Side-chain edits in a minibinder against KCTD16

The target was the BTB/POZ domain-containing protein KCTD16, with this sequence: MLSHRYVLDYLRSGSLVLPDCFREKERLKREALHYGLNTMADSLEGQKKNCGYITIGYRGSFQFGRDGLTDVKFRKISRILVCGRVAICRTVFGESLNESRDPDHLCSDRYTARFFLKHSSIEQAFDQLQENGFRMTGSCGSGTAGASAADLKPGVDQEENRWNHYNEFVFVRD

The minibinder started from this sequence: GAEIFRQLLAELLALAGDDEELREEAYDDVLAFRMMYPRLGGPREAEREYAELVADFRRRVARRR

All structures and binding effects described here were computed, and only experiments could confirm them.

The first mutant put tyrosine in place of Met35, in the binder's second helix. With this edit applied, predicted binding was reduced. A flexible side chain had become a bulky ring, but neither version could be placed reliably on the target, so no contact explained the loss.

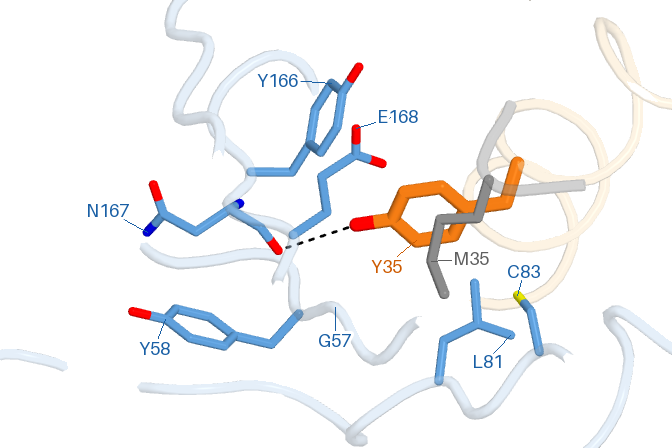
Tyrosine (orange) in place of binder Met35 (gray), with target residues in blue, including Leu81, Cys83 and Tyr166. Each close-up shows one of several predicted models, with close polar atoms joined by dashes; only those that persist from model to model count as bonds in the text.

Next came arginine in place of Glu25 on the same helix, and the modelled grip on the target loosened. The edit reversed a charge, although the binder's position was too uncertain, before and after, to say what that charge faced.

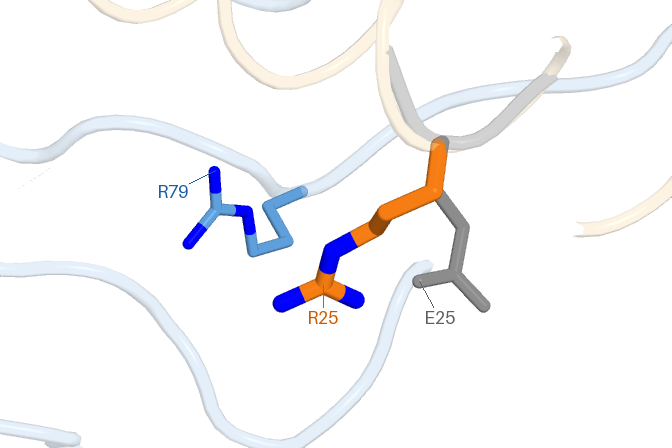
Arginine in place of binder Glu25, with the old binder laid onto the new pose and target Arg79 shown.

With methionine in place of Arg34, also in the second helix, predicted affinity decreased. A positive, hydrogen-bonding group was gone, but again there was no trustworthy arrangement of the two proteins to interpret.

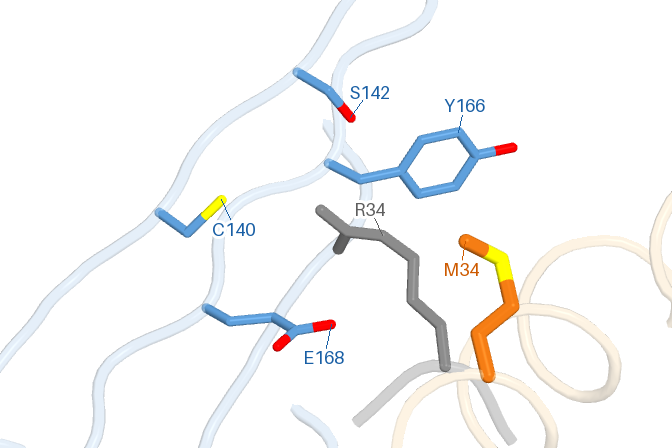
Methionine in place of binder Arg34, with target Cys140, Ser142, Tyr166 and Glu168.

The mutant with valine in place of the binder's Glu24 looked, in the prediction, like a worse binder than the starting design. Valine branches close to the backbone and generally suits helices poorly, which may have mattered in the second helix. The binding mode remained unresolved.

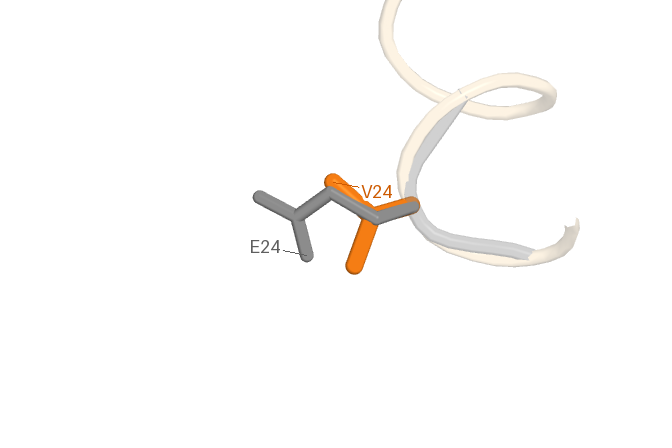
Valine in place of binder Glu24, with the old binder laid onto the new pose and no target residue near enough to draw.

Phenylalanine in place of Leu31, further along that helix, amounted to a neutral change in computed binding. One hydrophobic side chain replaced another, and the binder still had no well-defined position. The edit was not kept.

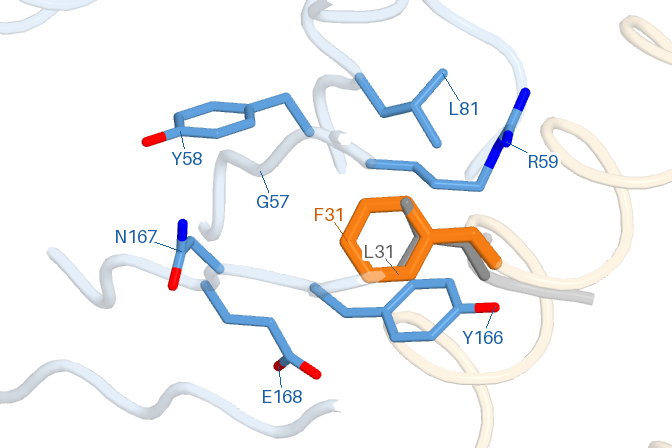
Phenylalanine in place of binder Leu31, with target residues including Tyr58, Leu81 and Tyr166.

Methionine in place of Asp28, in the second helix, was predicted to make the binder neither tighter nor looser. Whereas the aspartate's partners had been unknown, the methionine lay against target Arg59, Arg79 and Leu81. A clearer interface did not in itself mean a better design, and the starting sequence stayed.

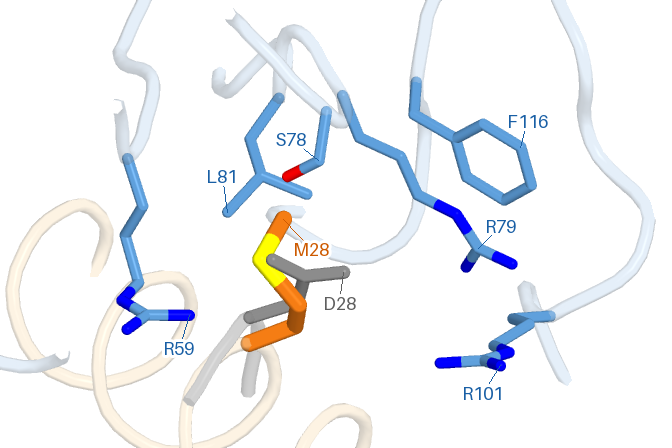
Methionine in place of binder Asp28, with target residues including Arg59, Arg79 and Leu81.

With tryptophan in place of the binder's Glu24, expected binding was reduced. Neither model gave dependable contacts. Still, a small and a large hydrophobic residue had now both fared worse here, suggesting that the glutamate's charge was useful.

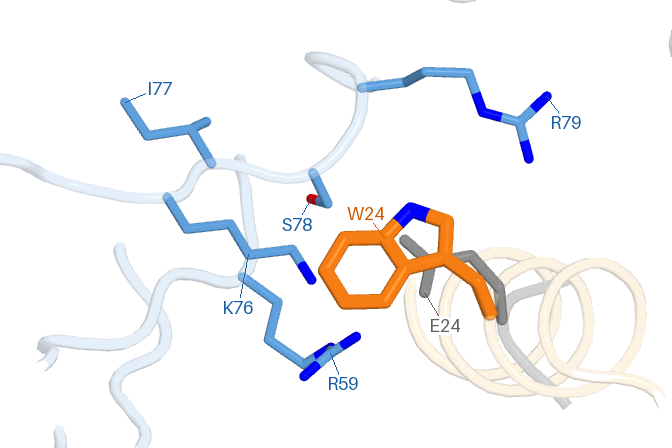
Tryptophan in place of binder Glu24, with target residues including Arg59, Lys76 and Arg79.

Arginine in place of Ala10, in the binder's first helix, tightened the modelled grip. The complex now had a credible arrangement, yet the arginine found no consistent partner on the target, so its effect may have been indirect. This mutant became the best design so far, and later edits were built on it.

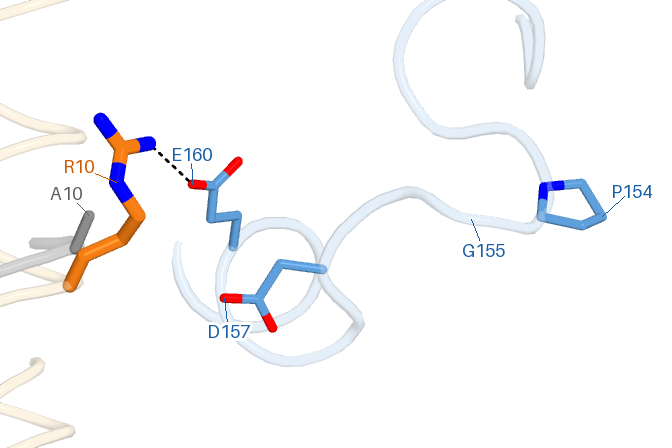
Arginine in place of binder Ala10, with target Pro154, Gly155, Asp157 and Glu160.

With phenylalanine in place of Met36, in the second helix, predicted affinity was maintained. The ring covered the same target residues as the methionine had, namely Cys83, Tyr111, Thr112 and Ala113, while binder Ala32 lost contact with target Ala113. This patch apparently accepted either hydrophobic side chain, and methionine was retained.

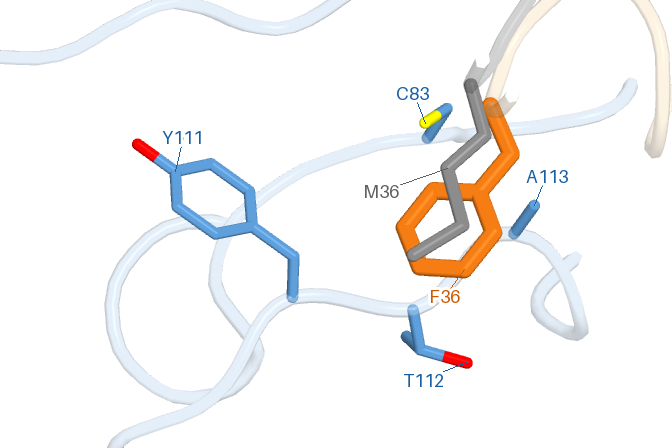
Phenylalanine in place of binder Met36, with target Cys83, Tyr111, Thr112 and Ala113.

The mutant with isoleucine in place of Leu9, in the first helix, looked like a worse binder than the best design so far when modelled. Both isomers rested on target Trp163, but their surroundings differed. Binder Arg10 gained contact with target Glu160, and binder Asp28 traded target Leu81 for Phe116. Meanwhile, binder Leu13 parted from target Glu159, and binder Arg34 lost its salt bridge to target Glu168. The altered branching may have shifted how the helices sat.

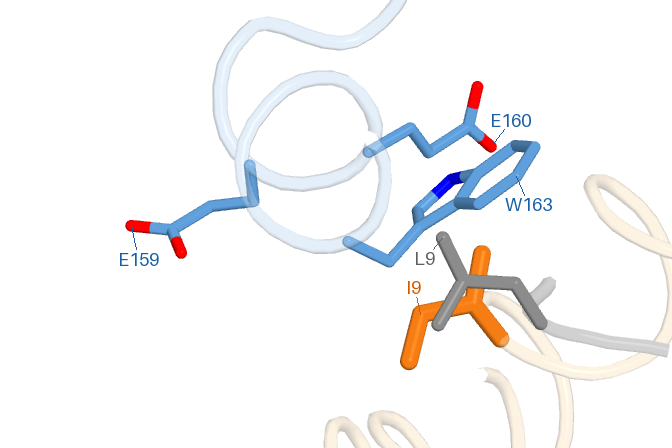
Isoleucine in place of binder Leu9, with target Glu159, Glu160 and Trp163.

Glutamate in place of Arg39, in the second helix, was a setback for predicted binding. The arginine had lain against target Tyr53 and Tyr111 and made a hydrogen bond to Thr55. Glutamate kept only the Tyr111 contact, and binder Leu13 again lost target Glu159. The shorter, negative side chain probably could not match arginine's reach or its liking for aromatic rings.

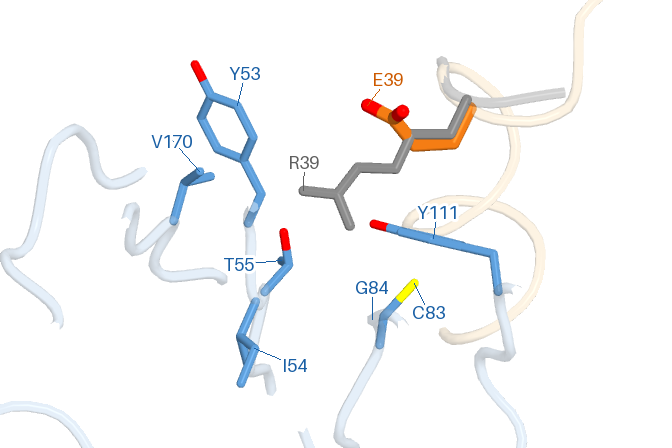
Glutamate in place of binder Arg39, with target residues including Tyr53, Thr55 and Tyr111.

Tyrosine in place of Leu53, in the binder's third helix, was predicted to make a tighter binder. Leucine had only grazed target Arg114, whereas tyrosine settled against it, plausibly because a flat ring offers a good surface to a guanidinium group. Binder Glu25 also gained packing and a salt bridge with target Arg101, and binder Arg10 met target Glu160. In exchange, the salt bridges from binder Arg6 to target Glu160 and binder Glu49 to target Arg114 disappeared, as did binder Met36's contact with target Cys83. The edit was carried forward alongside Arg10.

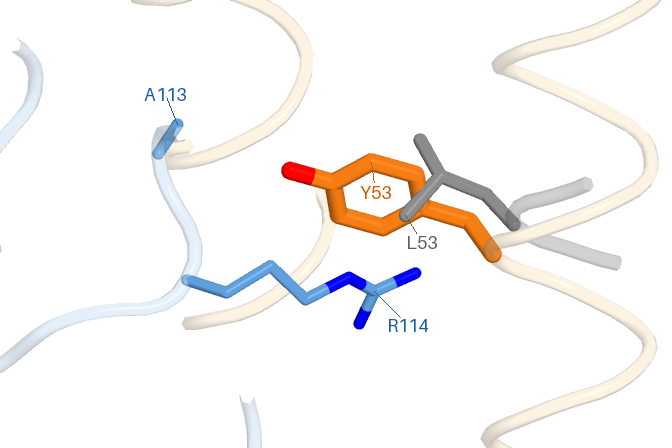
Tyrosine in place of binder Leu53, with target Ala113 and Arg114.

With valine in place of Arg6, in the first helix, computed binding held about level. The arginine had been only skimming target Glu160 and Trp163, while valine made fuller contact with the tryptophan. That extra packing brought no evident benefit, so arginine stayed.

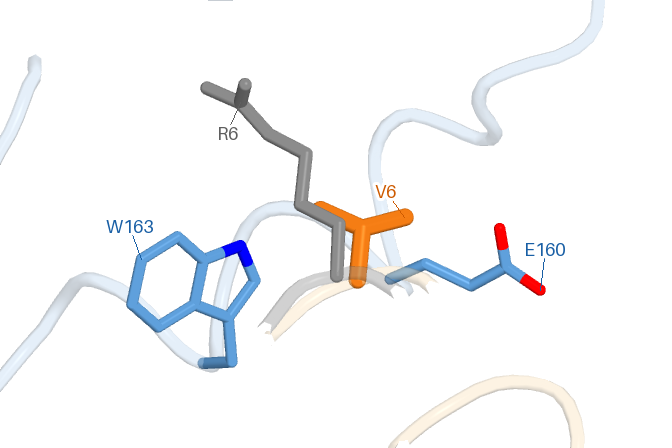
Valine in place of binder Arg6, with target Glu160 and Trp163.

Alanine in place of the binder's Met35 loosened the modelled grip greatly. Methionine had reached from the second helix onto the target's strands, touching Thr55, Ile56, Gly57, Leu81, Cys83 and Glu168. With just a methyl group there, the binder could no longer be positioned with confidence. Since tyrosine had also done worse, albeit in the starting design, this site seemed to need a side chain that was both long and pliable.

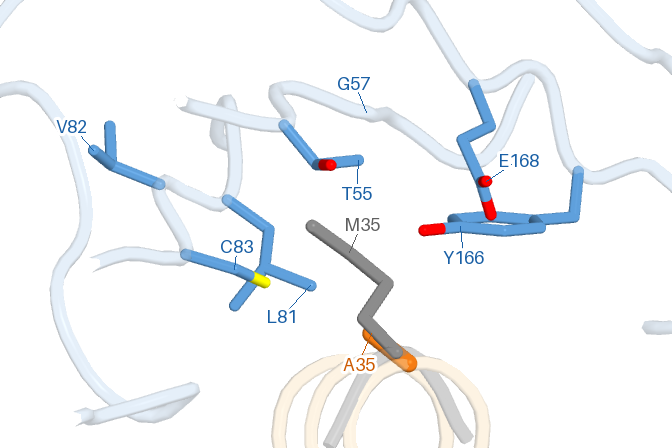
Alanine in place of binder Met35, with target residues including Thr55, Gly57, Leu81 and Cys83.

With lysine in place of the binder's Arg34, predicted affinity was essentially unchanged. Lysine preserved the packing and hydrogen bond with target Tyr166 and the salt bridge to Glu168, and it also touched Trp163. Elsewhere, binder Leu31 gained contact with target Glu168, and binder Asp56 stopped packing against target Arg114. Given methionine's earlier loss here, positive charge appeared to matter more than exact shape. Arginine was retained.

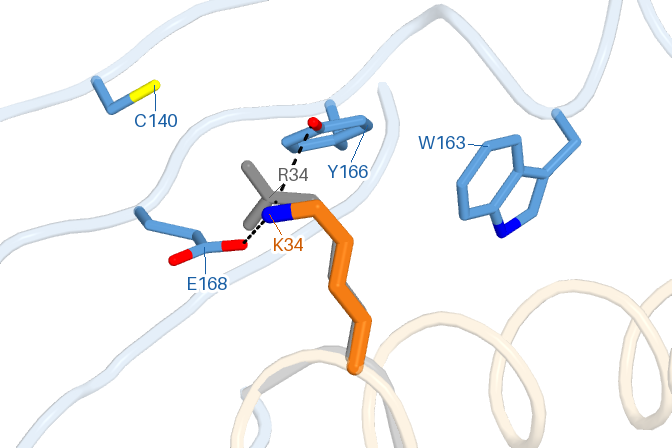
Lysine in place of binder Arg34, with target Cys140, Trp163, Tyr166 and Glu168.

The mutant with leucine in place of Arg60, in the third helix, came out of the prediction as a better binder than the best design so far. The arginine had pressed against target Arg101 and sat near target Arg114, crowding positive charges together. Leucine merely brushed Arg101, and salt bridges formed from binder Glu25, Asp29 and Asp56 to target Arg79, Arg114 and Arg101, respectively. Binder Arg10, Glu25 and Asp56 lost their respective packing against target Glu160, Arg101 and Arg114. Relief of repulsion probably outweighed those losses, and the edit was kept.

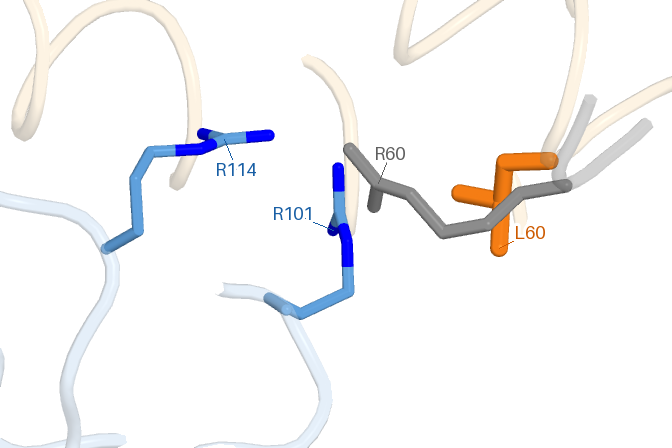
Leucine in place of binder Arg60, with target Arg101 and Arg114.

The best design overall thus carried arginine in place of Ala10, tyrosine in place of Leu53 and leucine in place of Arg60. It was predicted to bind far better than the start, through a confidently modelled interface, and this was its sequence: GAEIFRQLLRELLALAGDDEELREEAYDDVLAFRMMYPRLGGPREAEREYAEYVADFRRLVARRR

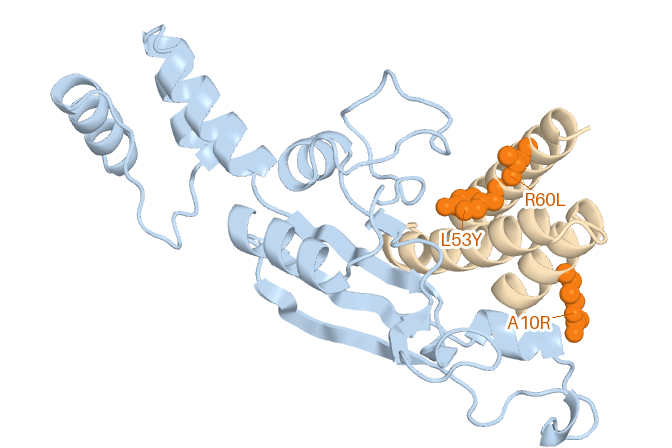
The whole final complex, with the target pale blue, the binder pale orange and the side chains that differ from the start as orange spheres.

So what did this target want from a binder? The predictions favored a hydrophobic center on the binder's second helix, with a flexible Met35 on the target's strands, Leu31 beside it, and methionine or phenylalanine at position 36. Binder Phe5, Leu9, Tyr27 and Val30 gathered around target Trp163. Long, positive side chains were preferred at binder position 34, facing target Tyr166 and Glu168, and at position 39, beside target Tyr111.

Toward the target's arginines 59, 79, 101, 114 and 162, the favored design presented the acids Glu24, Glu25, Asp28, Asp29 and Asp56, an aromatic ring at position 53 and an uncharged residue at 60. Binder Arg10 helped without a clear contact to explain it. The predictions argued against shrinking Met35 to alanine or enlarging it to tyrosine, using isoleucine at position 9, giving up the charges at 24, 25, 34 or 39, and pointing a positive side chain at target Arg101 and Arg114.